The target is the archaeal large ribosomal subunit protein eL19.

Target sequence: MNTRQQKELAARMLKVGKDRVWLSPDNAEDISSAITRHDIRTLVDKGVIKVSPLTGQSRVRARKIAEQKKKSLRSGFGSRKGTAKTRSNPKSQWMKKIRSLRVELLKLKAKEIILSTEYTKLYRLSTSGFFRNKSHLNLYIKKLKE

Starting binder sequence: GPEELVEVIAFALRNGNEELARRGYRRLYRYVGDDDEIIDLFLDYDEADDDVIVMLIKLINEEEQ

Predicted starting complex, target first:
Amino acid sequence: MNTRQQKELAARMLKVGKDRVWLSPDNAEDISSAITRHDIRTLVDKGVIKVSPLTGQSRVRARKIAEQKKKSLRSGFGSRKGTAKTRSNPKSQWMKKIRSLRVELLKLKAKEIILSTEYTKLYRLSTSGFFRNKSHLNLYIKKLKE
Amino acid sequence: GPEELVEVIAFALRNGNEELARRGYRRLYRYVGDDDEIIDLFLDYDEADDDVIVMLIKLINEEEQ
Repeated sequence: MNTRQQKELAARMLKVGKDRVWLSPDNAEDISSAITRHDIRTLVDKGVIKVSPLTGQSRVRARKIAEQKKKSLRSGFGSRKGTAKTRSNPKSQWMKKIRSLRVELLKLKAKEIILSTEYTKLYRLSTSGFFRNKSHLNLYIKKLKE
Repeated sequence: GPEELVEVIAFALRNGNEELARRGYRRLYRYVGDDDEIIDLFLDYDEADDDVIVMLIKLINEEEQ
């Protein structure tokens, strides 16, 4: 993993900008082994990774970040995404069916049994209600490949 | 946590970092213990598109060997 990727990963885990993250060049192996927030924090505690404190301009940035958190609307029109939490456990059998069919299609695509164009077409059929279950989907695909 | 590992694995797969993806997957598997549930976690992750999920499934298939 190159230094840029390591820096970006550390920044994502620490939830800070990439410009604020410093990686010790002498400890590249330790940094490469770190994959969780706990691992990254441990390295910060040891001084292997350092996070620059916000400068005198940090009050402006901190204020902007607080406003973004307060609004919970950084996507602009994404209030629908915010309501997904209130529907976090949908019990719709339809959604479970579509999800199951999508997983099956992705597995077939990963095995290269179906092409990307076929995946798109079959997924559209799945969402339109064409397939009753995975067995129907697999039978249809078997006939397509005869 | 598991959510953290999902982020790491997706990041690794997008960047072609197979070593990081495999390490993340092995650690995630210790939490979840079921490959289908791992795929479900990625289905719920907004930054994992279908290409990332296909790469995950290929990685899972390779690890079964």

Every structure and effect described here comes from computational prediction of the interface, and none is measured.

The first candidate, K58F in the binder's helix 4, is predicted to weaken binding sharply. In the parent sequence, K58 rests against target A110, but with phenylalanine there the binder cannot be placed reliably on the target. A rigid, uncharged ring may suit this site less well than a flexible, positive side chain, though without a trustworthy structure the cause is uncertain.

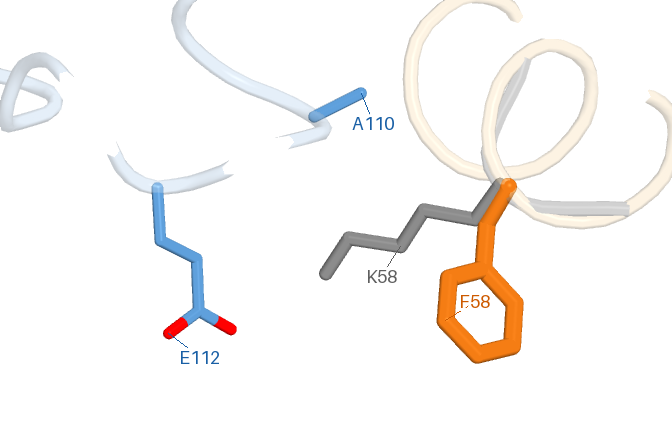
K58F overlaid on the parent pose near target A110 and E112, with the old side chain gray, the new one orange and target residues blue. Only one of the repeated predictions is pictured each time, with dashes for its possible hydrogen bonds; the description keeps to bonds found in a majority of the models.

L43I, in helix 3, is expected to hurt badly. Binder L43 lies against target R99 and R102, and the isoleucine variant has no dependable docked position. The two side chains are isomers, so shape is the likely issue: isoleucine branches closer to the backbone, which could disturb the helix or its fit.

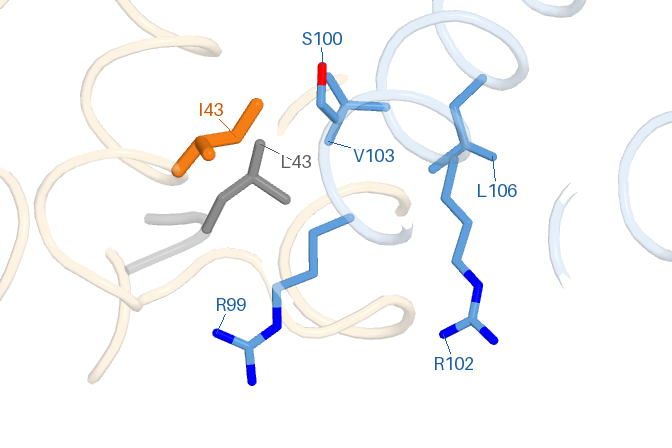
L43I beside target R99, R102 and V103.

Together, E4D and R23M in helices 1 and 2 and D40Y in helix 3 are expected to enhance affinity. Binder D4 keeps the salt bridge and backbone hydrogen bond to target R37 but no longer reaches target M13, while binder E7 picks up both residues. M23 gives up a hydrogen bond to the target's S32 backbone and stays against I35. Y40 trades its polar links to target R99 for packing across R99 and V103. More nonpolar coverage may outweigh the lost bonds, but no single mutation can be credited. All three enter the parent sequence.

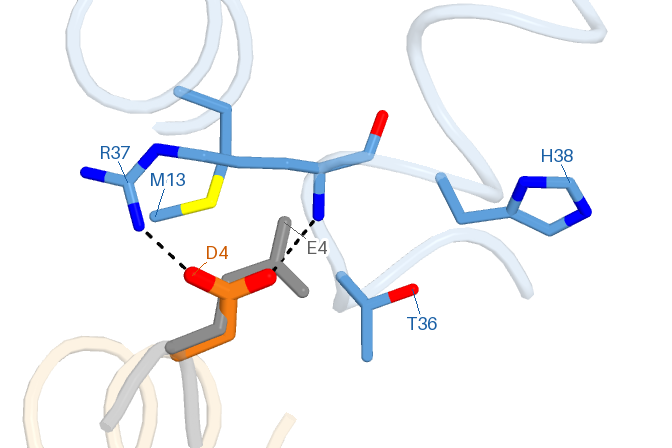
E4D with target M13, T36 and R37.

The pair E7D and L20M, in helices 1 and 2, is predicted to strengthen binding. Binder E7 is spread among target R12, M13 and R37, whereas the shorter D7 engages only R12 and keeps that salt bridge. Binder residue 20 moves from target I35 to L9, and binder V8 switches from target M13 to L9. Better enclosure of that leucine is a plausible explanation, although the mutations are not separated. Both are carried forward.

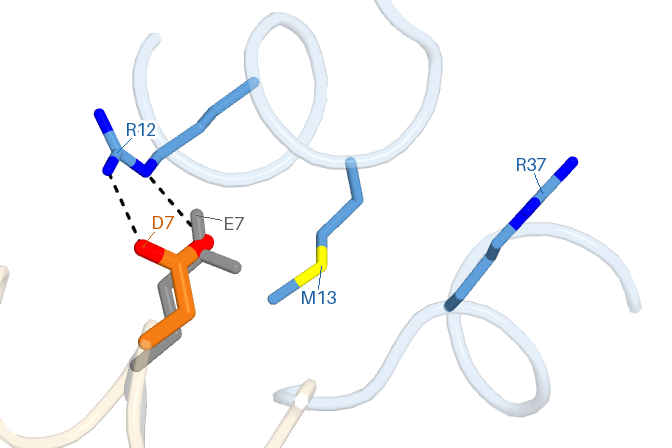
E7D among target R12, M13 and R37.

D7P is expected to reduce affinity. Proline cannot replace the salt bridge from binder D7 to target R12 and makes no lasting contact. Binder L5 also loses target T36, and V8 loses target L9, as might happen if proline distorts helix 1. The parent sequence keeps D7.

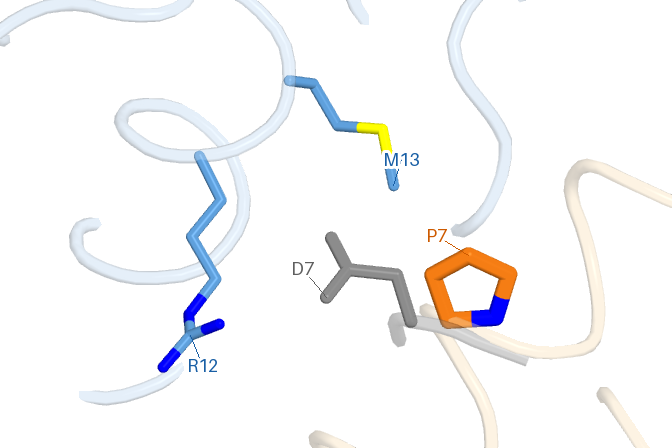
D7P near target R12 and M13.

A steep fall in predicted affinity follows M23E in helix 2 combined with Y40L and L43F in helix 3. Binder E23 retains target I35 but not S33, and L40 makes the same contacts as the tyrosine. F43 spreads farther than leucine, adding target R99 and L106, while binder V8 loses target L9. A charge beside nonpolar I35 or crowding by the ring could be responsible, but the contacts do not settle it.

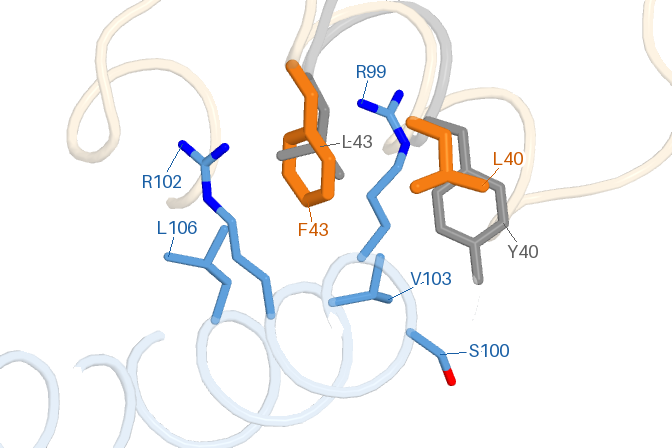
L43F and Y40L facing target R99, R102, V103 and L106.

V8S, in helix 1, is expected to help. Valine touches target L9 and I35; serine lets go of L9 but stays beside I35 and hydrogen bonds to its backbone. Binder L5 gains contact with target I35, and F11 with target Q5. Because I35 lies in a loop, its backbone can offer a polar partner that a helix would largely satisfy internally, which probably explains why a small hydroxyl suits this otherwise greasy patch. S8 joins the parent sequence.

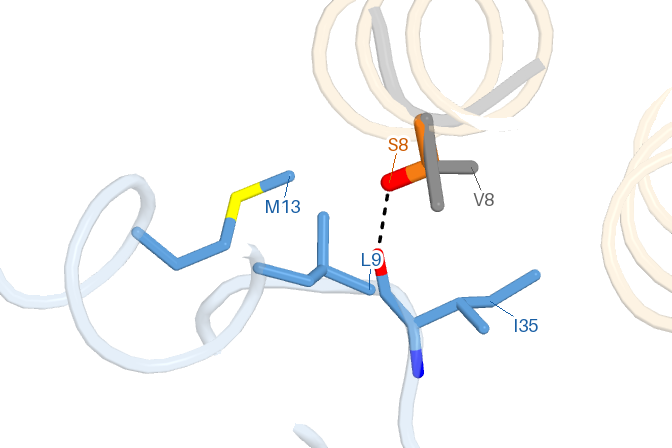
V8S with target L9, M13 and I35.

The candidate carrying E47G in a loop and K58R and N61M in helix 4 is predicted to leave binding about the same. Glycine removes the salt bridge from binder E47 to target R12. R58 adds a hydrogen bond to the target's A110 backbone, and M61 reaches target A110 and K111, where asparagine has no regular partner. These changes may cancel, or each may matter little. None is retained.

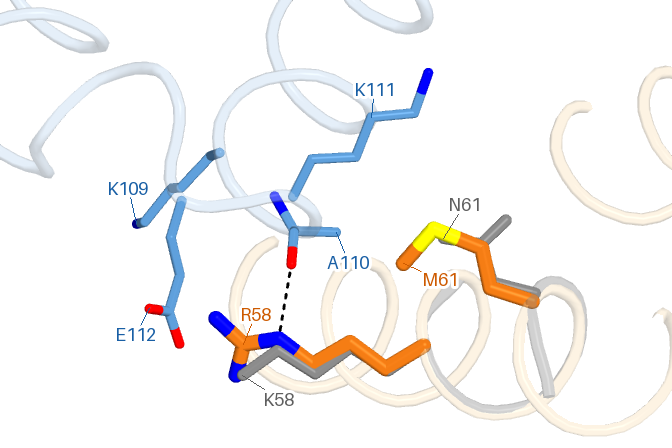
K58R and N61M beside target A110 and K111.

With R27Y in helix 2, binding is predicted to weaken greatly. Binder R27 lies along target I35 and forms a salt bridge with D39, and tyrosine sustains neither interaction. The whole binder shifts, with D4 losing target T36 and the R37 backbone and L5 losing target I35. Arginine's long stem and charged tip seem to hold this end of the interface in register.

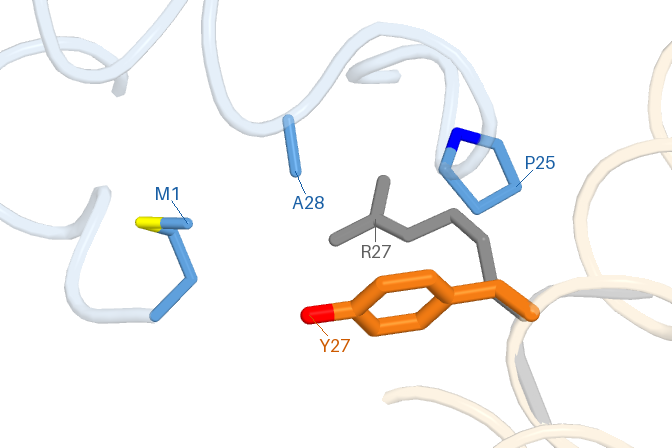
R27Y with the parent binder overlaid on the variant's pose, near target M1, P25 and A28.

D7Y and S8F in helix 1, together with the loop mutation E47Y, are expected to reduce affinity substantially. The new rings at binder positions 7 and 8 both reach target L9, displacing binder M20 from it, and Y47 only grazes target R12. The salt bridges from positions 7 and 47 to R12 disappear, as does the serine's hydrogen bond to target I35. Binder D4 regains a salt bridge to target R37 that the current parent sequence lacks, yet aromatic bulk appears a poor exchange for the lost polar contacts.

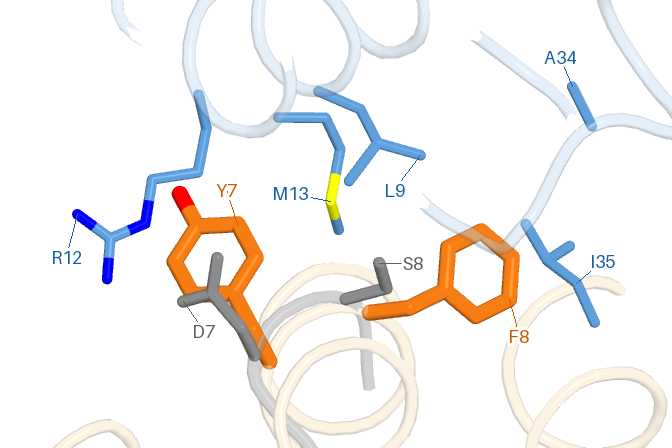
D7Y and S8F with target L9, R12 and I35.

On its own, K58R is expected to make little difference. The binder's arginine keeps lysine's contact with target A110 and again adds a backbone hydrogen bond, which brings no evident benefit. Set beside K58F, this suggests that the position accepts either long, positive side chain more readily than a ring. K58 stays.

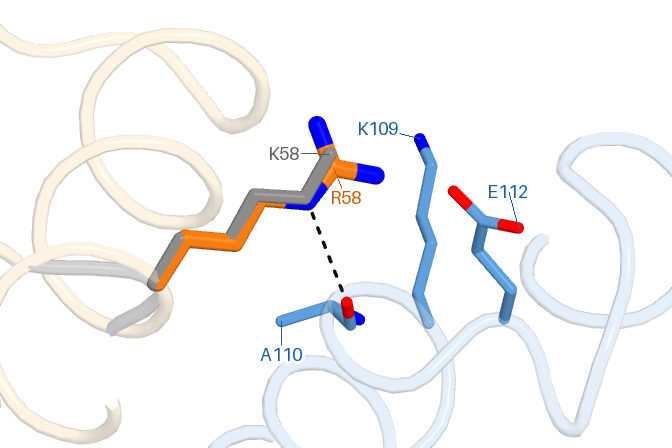
K58R near target K109, A110 and E112.

Combining Y40F and D44E in helix 3 with Y45F in the following loop is expected to hurt severely. Binder F40 keeps target R99 and V103 and adds S100, while position 45 loses only a faint contact with target R12. The clearest loss is at 44, where aspartate forms a salt bridge with target R99 and the longer glutamate hardly meets it. Charge placement may matter as much as charge, although the two missing hydroxyls could also contribute.

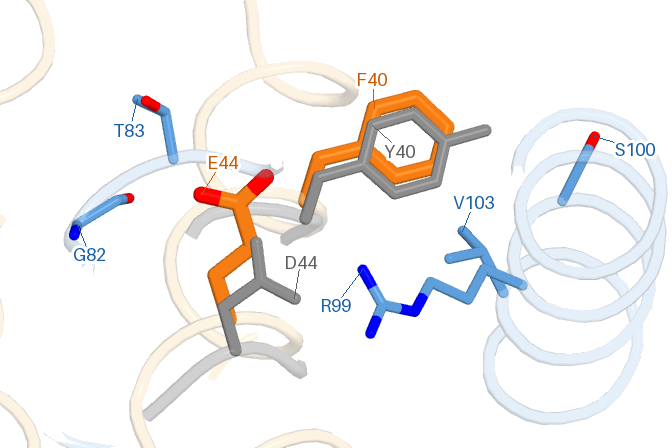
Y40F and D44E around target R99, S100 and V103.

L5Y, in helix 1, is predicted to weaken binding markedly. Tyrosine touches target I35 and T36 just as leucine does, while neighboring binder D4 loses target M13 and gains the R37 salt bridge. These small changes do not explain so large an effect, and the ring may simply be too bulky here.

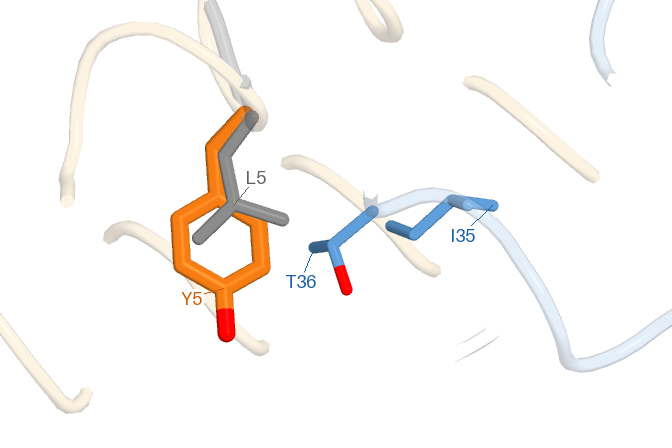
L5Y against target I35 and T36.

The helix 1 pair E3K and F11I is expected to lower affinity considerably. Binder position 3 stays clear of the target with either residue. F11, however, covers target Q5, E8 and L9, and isoleucine leaves all of them and only brushes R12. Losing the ring is the likelier cause, even though binder R14 no longer sits near the like charge of target R12. An indirect effect of the charge reversal at 3 remains possible.

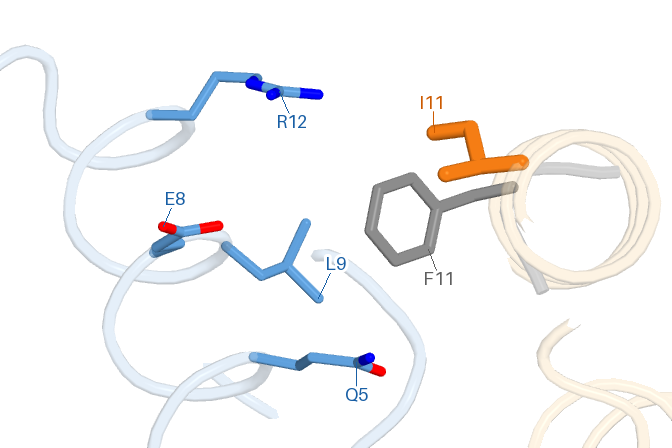
F11I with target Q5, E8, L9 and R12.

Predicted binding is far weaker with M20Q in helix 2 plus I39L and L43F in helix 3. Binder residue 20 leaves target L9 for I35, and L39 preserves the contact with target V103. F43 again extends over target R99, R102, V103 and L106, where the parent leucine touches only R102. Both candidates containing F43 fare badly, which casts suspicion on the ring without isolating it; withdrawing methionine from target L9 may also be costly.

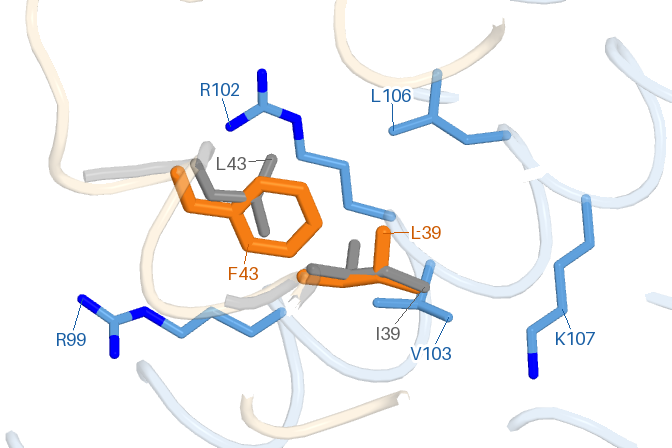
L43F and I39L alongside target R99, R102, V103 and L106.

D36G in helix 3 and I57F in helix 4 are together expected to hurt a great deal. In the parent sequence, D36 forms a salt bridge with target K107, and I57 nestles against target L106, K107 and A110. The variant yields no credible arrangement of the complex. Glycine removes the charge and may loosen its helix, while phenylalanine may overfill its site, so either could be at fault.

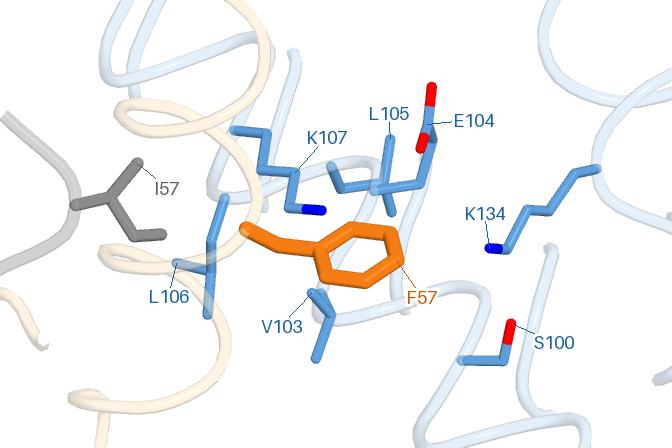
I57F overlaid on the parent pose near target V103, L106 and K107.

F11L in helix 1, M23R in helix 2 and the loop mutation D46P are predicted to reduce affinity strongly. Binder L11 holds on to target L9 but loses Q5 and E8. R23 exchanges methionine's packing against target S33 and I35 for a hydrogen bond to the S32 backbone, and P46 makes a new contact with target F77. The result is consistent with a need for the ring at 11, though the other mutations may share the blame.

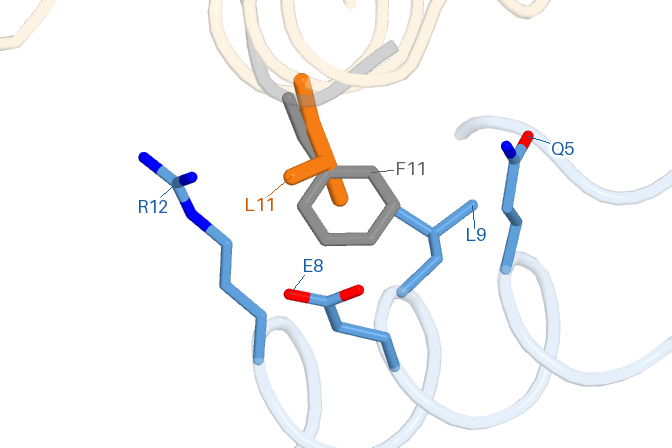
F11L near target Q5, E8, L9 and R12.

The best design overall is the V8S candidate, which carries E4D, E7D, V8S, L20M, R23M and D40Y. It has a confidently modeled interface and is predicted to bind much more strongly than the starting binder.

Final binder sequence: GPEDLVDSIAFALRNGNEEMARMGYRRLYRYVGDDDEIIYLFLDYDEADDDVIVMLIKLINEEEQ

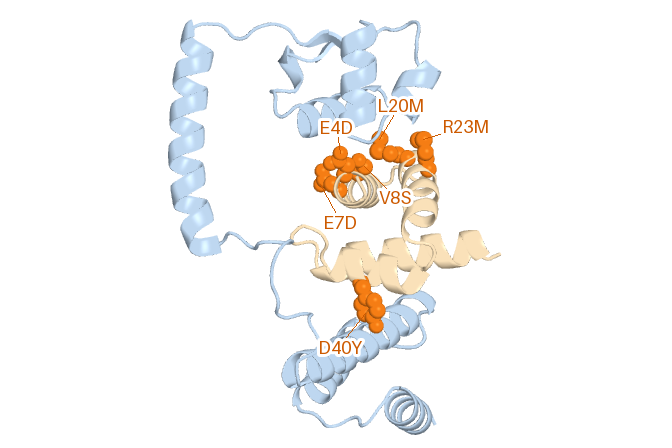
The final complex, with the target pale blue, the binder pale orange and side chains that differ from the start as orange spheres.

The predictions favor a binder that covers two regions of this target. In the N-terminal region, they favor a small hydroxyl at binder position 8 for the target's I35 backbone, leucine at 5 beside target I35 and T36, and arginine at 27 reaching target D39. They also favor aspartate at 7 for target R12 and, with less direct evidence, an aromatic ring at 11 over target Q5, E8 and L9. Aspartate at 4, methionines at 20 and 23 and tyrosine at 40 are supported only as parts of combinations.

Along the target helix from R99 to A110, the favored design places aliphatic binder residues I39, L43, I53, V54 and I57 against the surface, with D36, D44 and D50 pairing with target K107, R99 and R102. Of these, only L43 is tested alone. Lysine and arginine serve about equally at binder position 58.

The predictions disfavor aromatic rings at binder positions 5, 27 and 58, proline at 7 and isoleucine at 43, and they cast doubt on rings at 7, 8, 43 and 57. Extra contacts are not a reliable guide: the salt bridge from binder D4 to target R37 returns in several candidates with much weaker predicted binding.